# Point mutations in a minibinder against acyl-coenzyme A thioesterase 13

The target was acyl-coenzyme A thioesterase 13 from Malvaceae.

Target sequence: MMADTSNEDDQSMAMMHLQLQRSLKWLDDVTNGIIGYELESRSLAGLQVIEARTGFLRCNFIVPLLASDINGNWHVGAIATIIDNVGGAAIYSTGHYLKVTVNFNITYYSTAKIQDEVEIEAKVKGNKGKLTSIAVEVRNKSNGGRLIASAAQWTAANDYRSPQPQSQAKL

Starting binder sequence: MKILAATIIIRPDGEETEFALAEKNGSYKFLVEEGEEEEEIEVEANSEEEAEEAYEELIEEYKKEN

Structure prediction before any mutation:
């Protein structure tokens, strides 16, 4: 008998996915220029999420001309921008409100060309005190999964603690 | 029923499949939803850690088949 328990399970599952859907919506809005600025929308144009879990996103991306340098390589600034936004979406999927980047380190290992298909994976690694650690890997699917870049980022989680000047000094 | 993990997989055609790991009265199950189809799969696990490992295997197998 497919009773009310199945309907409650569907509603419960949908509620648990709500946080993931909010993060996906945020990233989609950035990608489409609905929120953010030209740097973000140009750098993320065509970004597709293919897997989302709490604290994890995997995205596919085809390197566009508009995000490439004069040599036809995926621009290092555009790579940094996409890493920052996909990493932020991974944090947002955990329910934390992203507040302040404490540290942002990118290592570039190789390049990608216009039209290369690449994969961006962002994972929340854990917490240390009030800080959240995120790792991002970028790989070239058109070149055997070769690592393009890796990044580590620390952010301060949004919580109720003594105000920092920047939150009150917003001018 | 307590949801322990949730996953969304999005295929190239935009179709979504939603997965969850659930616990009820010490038993674990996978919840799978695609379109209007839904499925519960009983999980042979004696701890939350074992259930989470099995859940990750389910996700990986799904990705290989799709």
């Amino acid at each position: 008998m497919m009773a009310d328990t199945s309907n409650e399970d569907d509603q419960s599952m949908a509620m648990m996915h709500l946080q993931l859907q909010r993060s996906l919506k945020w990233l989609d809005d950035v990608t489409n220029g609905i929120i953010g600025y030209e740097l973000e929308s140009r750098s993320l144009a065509g970004l597709q999420v293919i897997e989302a879990r709490t604290g994890f996103l995997r995205c596919n991306f085809i390197v566009p001309l508009l995000a490439s340098d004069i040599n036809g390589n995926w621009h290092v600034g555009a790579i940094a921008t996409i890493i920052d936004n996909v990493g932020g979406a991974a944090i947002y999927s955990t329910g934390h409100y992203l507040k302040v980047t404490v540290n942002f380190n990118i290592t570039y290992y190789s390049t990608a060309k216009i039209q290369d298909e690449v994969e961006i994976e962002a994972k929340v690694k854990g917490n240390k005190g009030k800080l959240t650690s995120i790792a991002v890997e970028v790989r070239n699917k058109s070149n055997g999964g070769r690592l393009i870049a890796s990044a580590a980022q620390w952010t301060a989680a949004n919580d109720y603690r003594s105000p920092q000047p920047q939150s009150q000094a917003k001018l | 029923m307590k949801i322990l993990a949730a996953t969304i997989i999005i295929r190239p055609d935009g179709e979504e499949t939603e997965f969850a790991l659930a616990e009820k009265n010490g038993s674990y199950k996978f919840l799978v939803e695609e379109g209007e189809e839904e499925e519960e799969i009983e999980v042979e696990a004696n701890s939350e850690e074992e259930a989470e490992e099995a859940y990750e295997e389910l996700i990986e197998e799904y990705k290989k088949e799709n």

All structures and effects on binding described here were predicted computationally rather than measured.

## 1. I10F and E38Q

The I10F/E38Q variant was predicted to reduce binding relative to the starting design, which remained the template (the best design so far). In the binder's first strand, I10 had packed against target V49 and I50 and shared a backbone hydrogen bond with I50, while E38, in the fourth strand, lay near the like-charged target D10. The variant could not be placed reliably on the target. Phenylalanine may have crowded the strand pairing, but neither mutation was tested alone.

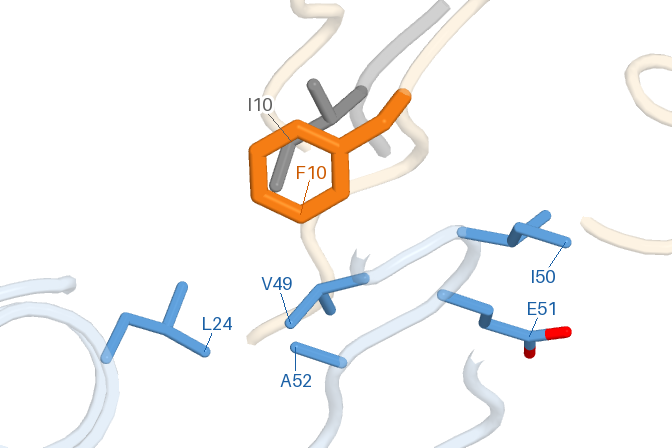
I10F near target V49 and I50, with the old side chain in gray, the new one in orange and target residues in blue. Dashes in these pictures mark polar contacts in a single prediction; the discussion ignores those that don't recur across predictions.

## 2. E16M

E16M was computed to be neutral for binding and was not adopted. In the binder's second strand, E16 had hydrogen-bonded to target Q21. Methionine made no stable contact, and binder I8 also lost its packing against Q21, so these interactions appeared dispensable here.

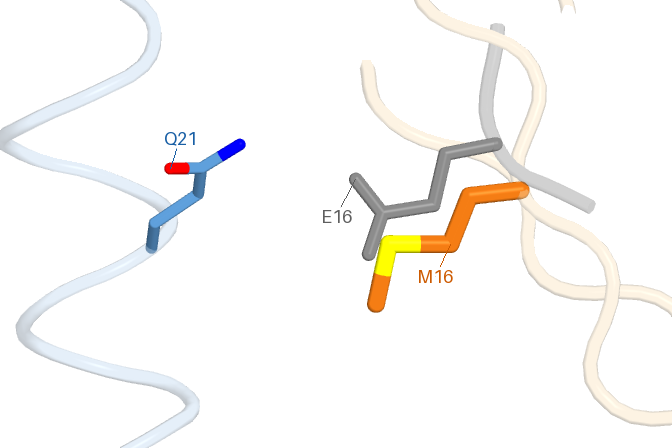
E16M beside target Q21.

## 3. E40V

E40V made for an essentially unchanged binder in the predictions and was set aside. Neither side chain at this fourth-strand position touched the target consistently.

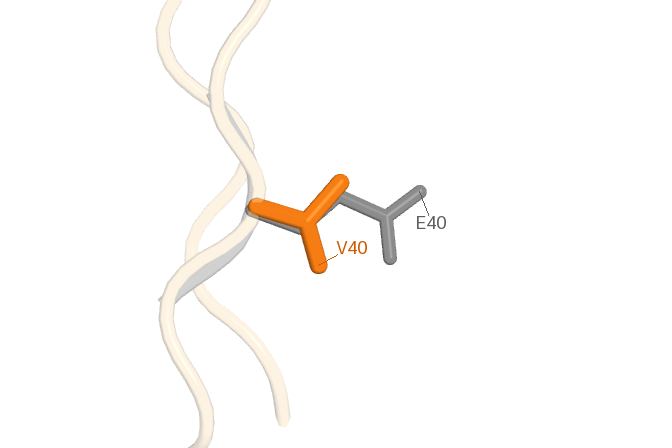
E40V, with the old binder overlaid on the new pose and no target residue close enough to draw.

## 4. T7W

Introduced into the binder, T7W compromised the predicted affinity and was discarded. T7, in the first strand, had rested against target R53, whereas the tryptophan variant had no dependable binding pose. The large indole may not have fitted beside the paired strands.

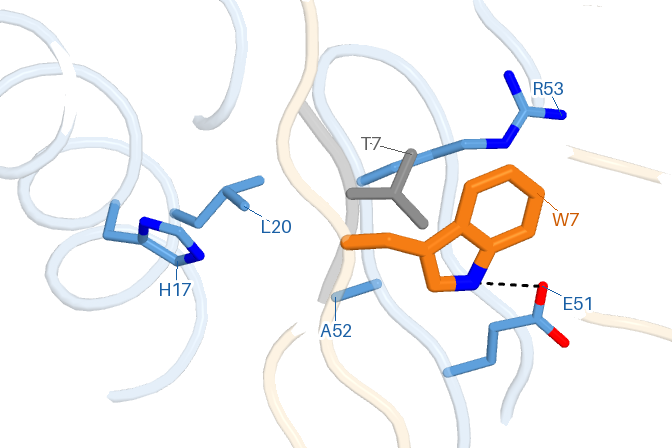
T7W near target E51, A52 and R53.

## 5. A6M and E18M

The modelled interaction of the A6M/E18M variant gained strength, and it became the template. In the first strand, A6 had touched only target H17, whereas M6 reached M13, M16, H17 and L20 along the target helix. In the second strand, M18 kept the glutamate's contact with H17 and added target M13. Binder T7 gained packing on target E51, while binder F19 lost its backbone hydrogen bond to H17. Flexible, nonpolar side chains plausibly suited this largely hydrophobic helix face, although the gain could not be assigned to either mutation.

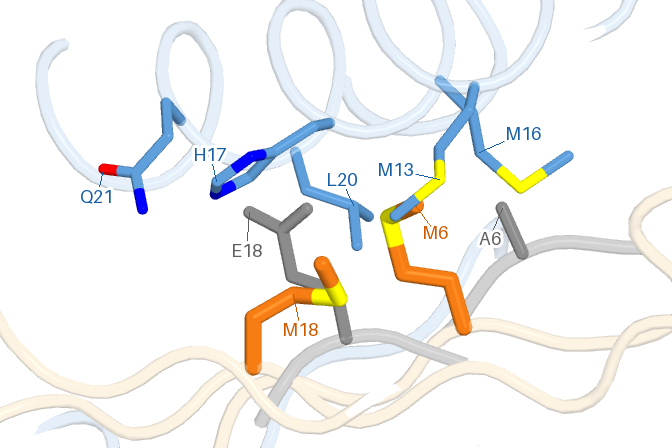
A6M and E18M against target M13, M16, H17 and L20.

## 6. M6S

M6S was best described as neutral for predicted binding, and methionine was retained. Serine gave up the broad hydrophobic contact, but still touched target H17 and hydrogen-bonded to the backbone of target M16. The backbones of binder T7 and F19 gained hydrogen bonds to H17, and binder L31 reached M16. Meanwhile, binder M1 lost target D9 and binder I3 lost target M13. The new interactions may have offset the losses.

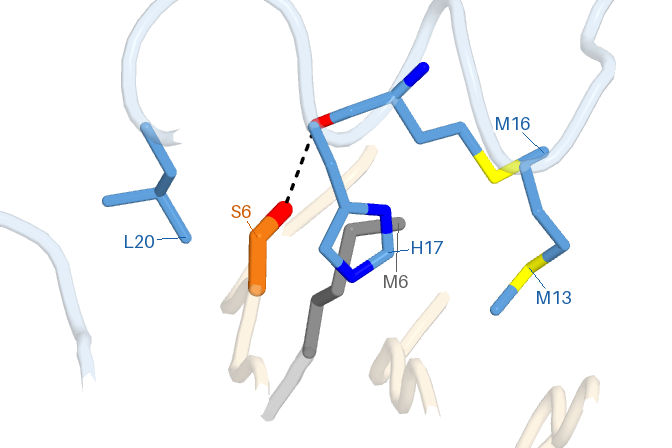
M6S facing target M13, M16, H17 and L20.

## 7. M1Y and I59N

The M1Y/I59N variant reduced predicted binding and was rejected. In the binder's N-terminal loop, tyrosine kept the backbone hydrogen bond to target D9 but lost the packing that M1 had made there. In the binder's helix, I59 had grazed target E51, and asparagine made no lasting contact. Binder I9 also lost its packing on E51, which binder K63 gained. Reduced nonpolar contact at either site could have been responsible.

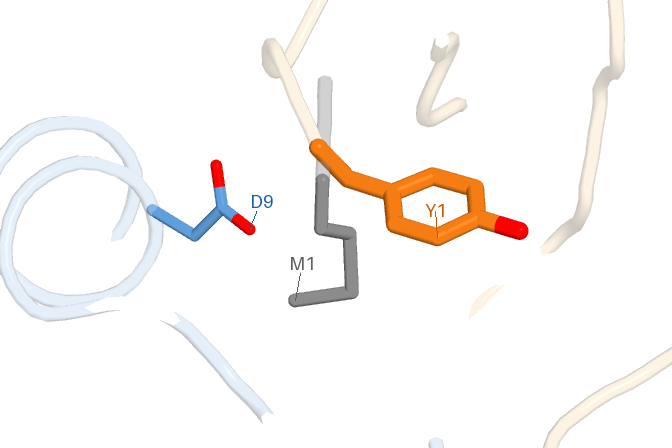
M1Y beside target D9.

## 8. E16Q

E16Q was predicted to be favorable for binding and was carried forward. Both side chains hydrogen-bonded to target Q21, so the contacts alone did not explain the gain. Glutamine may have offered the bond without the cost of partly burying a charge, whereas methionine had removed charge and bond together.

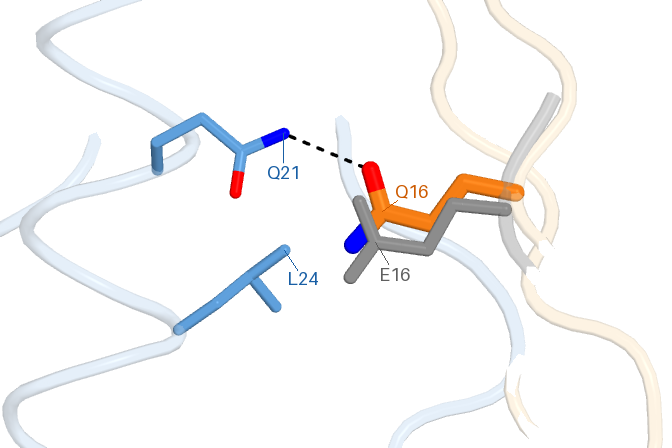
E16Q near target Q21 and L24.

## 9. A5Q and I8V

Against the target, A5Q with I8V made for an unchanged binder in the model, and the template stood. Both lay in the first strand. A5 had made no stable contact, and glutamine only brushed target R53. The shorter V8 lost the packing of I8 on target L20 but kept the backbone hydrogen bond to target A52. Preserved strand pairing may have been sufficient, though opposing effects could not be excluded.

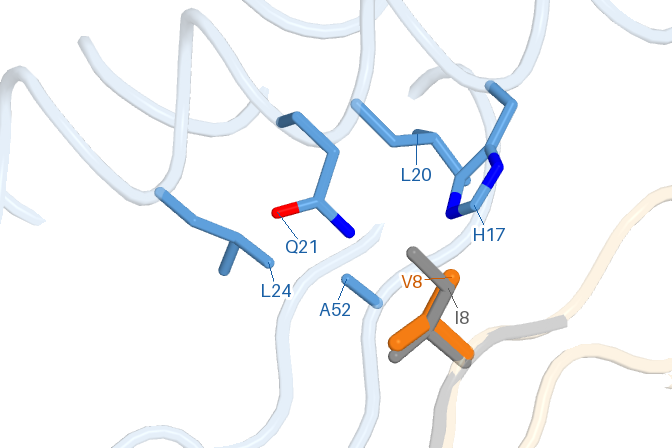
I8V among target H17, L20, Q21, L24 and A52.

## 10. I9L

I9L conserved the predicted affinity and was not taken up. Both isomers packed against target E51 from the binder's first strand, suggesting that side-chain branching mattered little here.

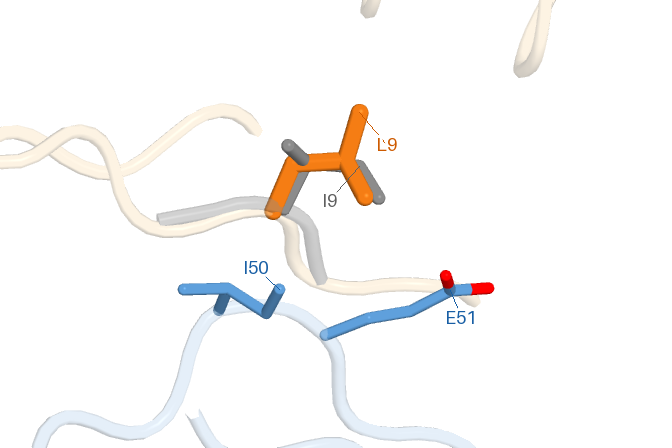
I9L next to target I50 and E51.

## 11. Q16K

The computed interaction of the Q16K variant lost strength against the template, so glutamine stayed. Lysine lost the hydrogen bond to target Q21 and only skimmed target L24. Because methionine had lost that bond without penalty relative to glutamate, the series suggested that charge also mattered: a neutral hydrogen-bonding group did best.

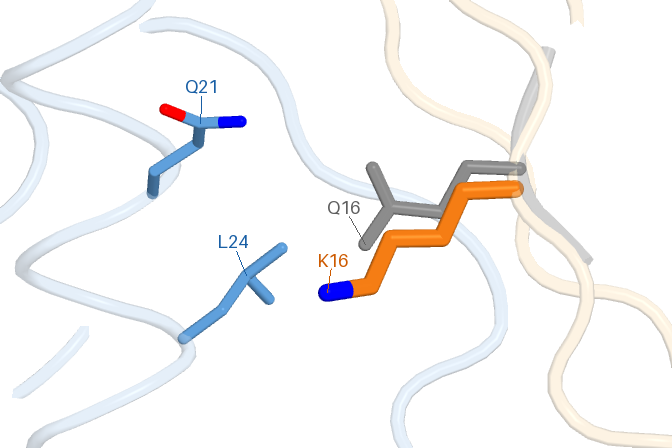
Q16K near target Q21 and L24.

## 12. I3A

I3A could be called neutral for modelled binding and was not kept. At this first-strand position, alanine still packed against target M13 and M16. Binder M1 lost its backbone hydrogen bond to target D9, while binder K2 gained packing there. A small side chain apparently sufficed.

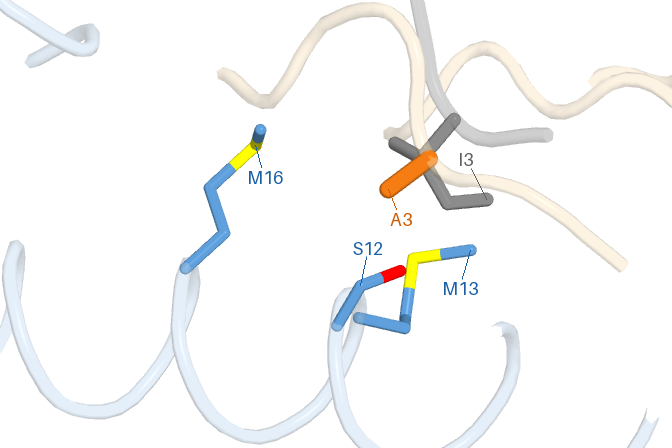
I3A beside target S12, M13 and M16.

## 13. T7V

The T7V variant improved predicted binding and became the template. Valine packed against target E51 and R53, as threonine had, and binder I8 regained contact with target Q21. Replacing a hydroxyl with a methyl group preserved the compact, β-branched shape that tryptophan lacked, and may have better matched the aliphatic stems of these charged target residues.

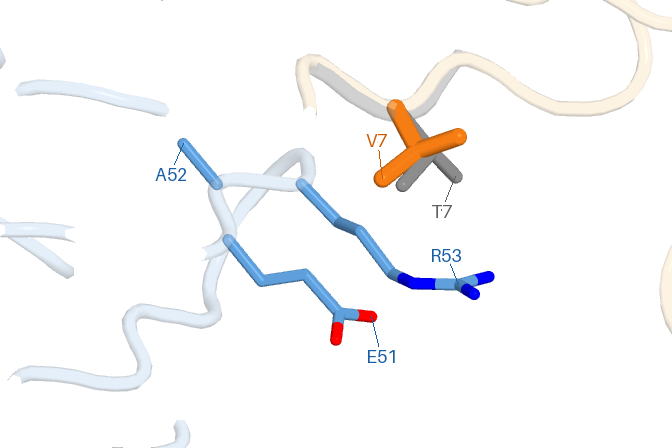
T7V against target E51, A52 and R53.

## 14. I3A

In the template containing V7, I3A was again neutral for predicted binding, and isoleucine remained. Alanine preserved the contacts with target M13 and M16, supporting the view that this position needed little bulk.

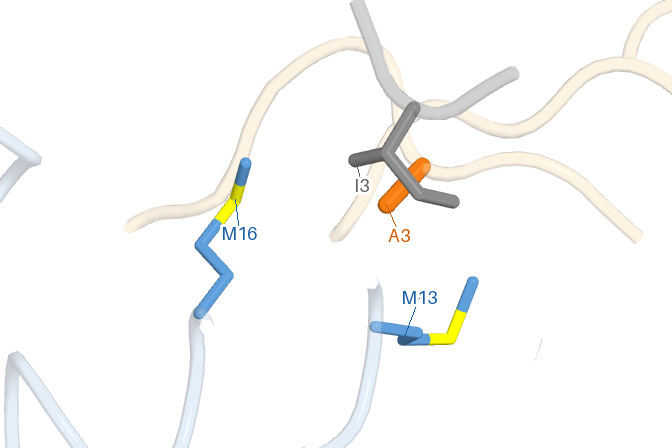
I3A beside target M13 and M16.

## 15. E33F

E33F made for a binder of unchanged computed affinity and was not adopted. In the third strand, E33 had only marginal contact with target M13 and H17. Phenylalanine packed against M13, but binder I8 lost contact with target L24, perhaps cancelling any benefit.

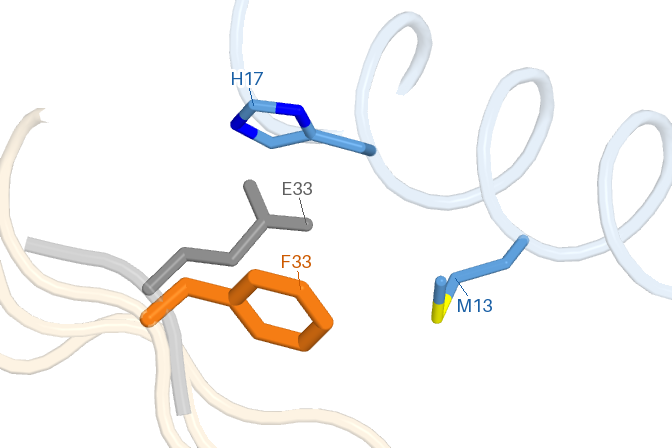
E33F near target M13 and H17.

## 16. R11K

With R11K, the predicted affinity was conserved, and the template was left as it was. This first-strand mutation kept the positive charge, and neither residue engaged the target steadily. Binder M18 picked up packing on target M13, without evident benefit.

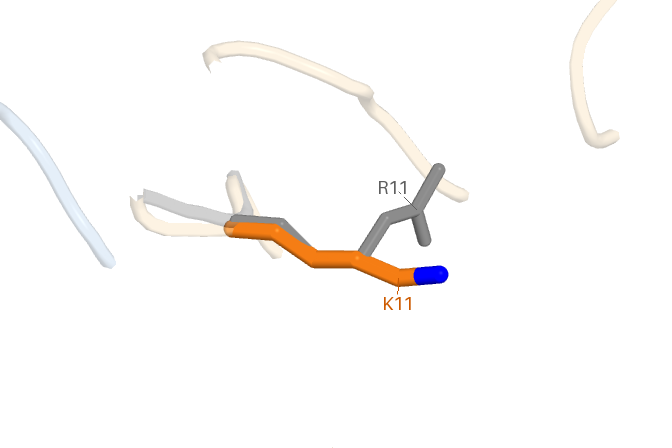
R11K, with no target residue near enough to be shown.

## 17. E40I

The modelled interaction of the E40I variant kept the strength of the template, which was retained. Like glutamate and valine, isoleucine at this fourth-strand position found no stable partner on the target.

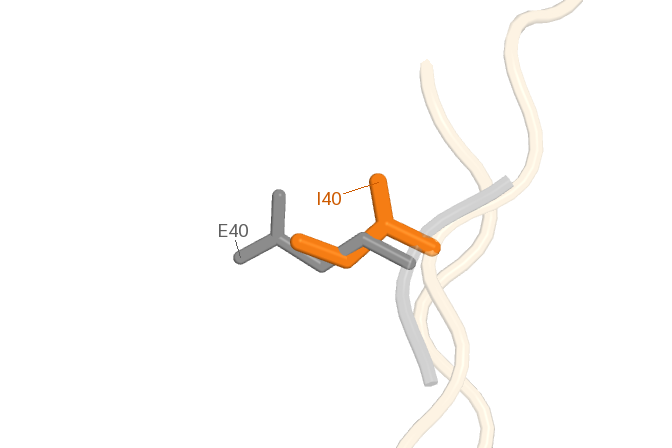
E40I, with no target residue within drawing range.

## 18. M6L

M6L was judged neutral for predicted binding and was not carried forward. Leucine kept the packing on target M16, H17 and L20 but did not reach target M13. Together with the serine variant, this suggested that position 6 did not specifically require methionine.

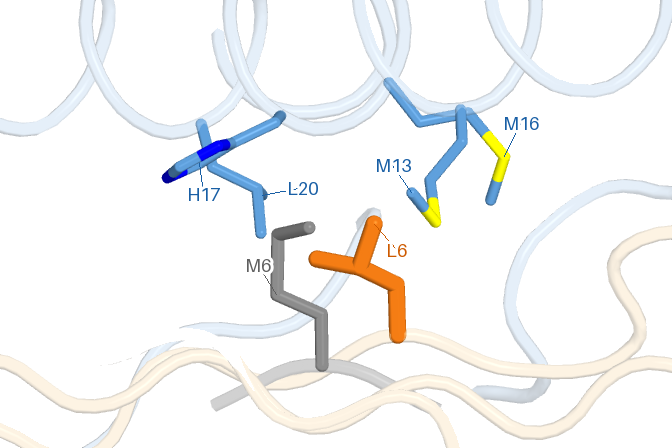
M6L facing target M13, M16, H17 and L20.

## 19. L31Y

The L31Y variant did essentially nothing to predicted binding, and leucine was kept. Both residues packed against target M13 from the binder's third strand, and the aromatic ring gained no further partner.

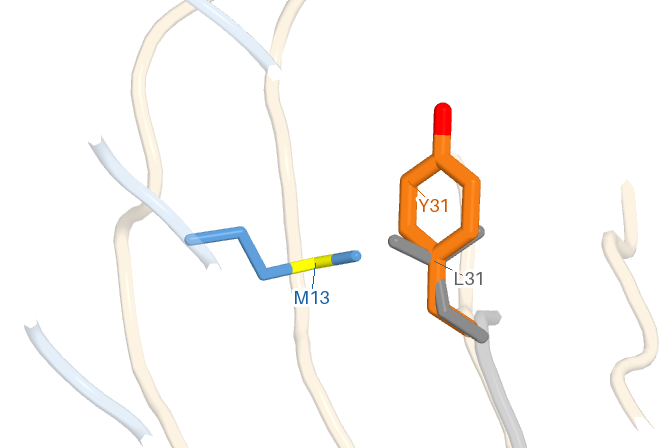
L31Y beside target M13.

## The resulting design and the target's preferences

The best design overall carried A6M, T7V, E16Q and E18M. It was predicted to bind far better than the starting design, and its interface was modelled with confidence.

Final binder sequence: MKILAMVIIIRPDGEQTMFALAEKNGSYKFLVEEGEEEEEIEVEANSEEEAEEAYEELIEEYKKEN

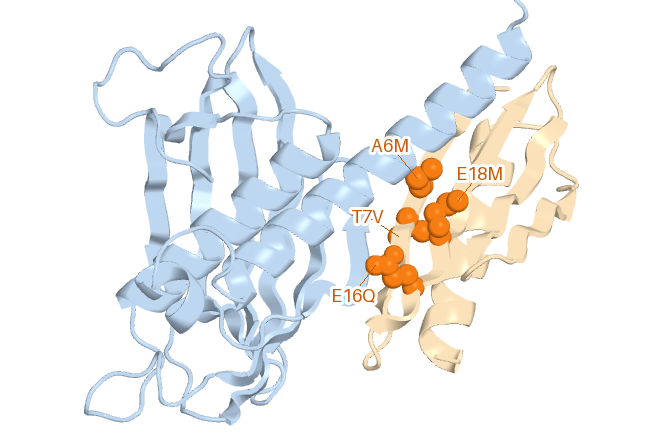
The final complex, with the target in pale blue, the binder in pale orange and the side chains that differ from the start as orange spheres.

The predictions favored a binder whose first strand paired with the target's strand, through backbone hydrogen bonds from I8 to target A52 and from I10 to target I50. Aliphatic side chains suited this stretch: I8 and I10 also packed against the target helix, valine was preferred at position 7, and isoleucine or leucine served at position 9. From the binder's helix, E56 and K63 formed salt bridges with target R53 and E51, respectively, although K63 also lay near the like-charged target R58. Neither was mutated.

On the target helix, M13, M16, H17 and L20 were covered by nonpolar binder residues at positions 3, 6, 8, 18 and 31. The methionine pair at 6 and 18 was favored, yet positions 3 and 6 tolerated smaller residues, and aromatic rings at 31 or 33 added nothing. Opposite target Q21, the predictions favored a neutral hydrogen-bonding amide at binder position 16.

The predictions argued against tryptophan at position 7 and lysine at position 16, and against the pairs I10F/E38Q and M1Y/I59N, whose individual effects were unresolved. Mutations at positions 11 and 40, which made no stable contact with the target, offered no predicted gain.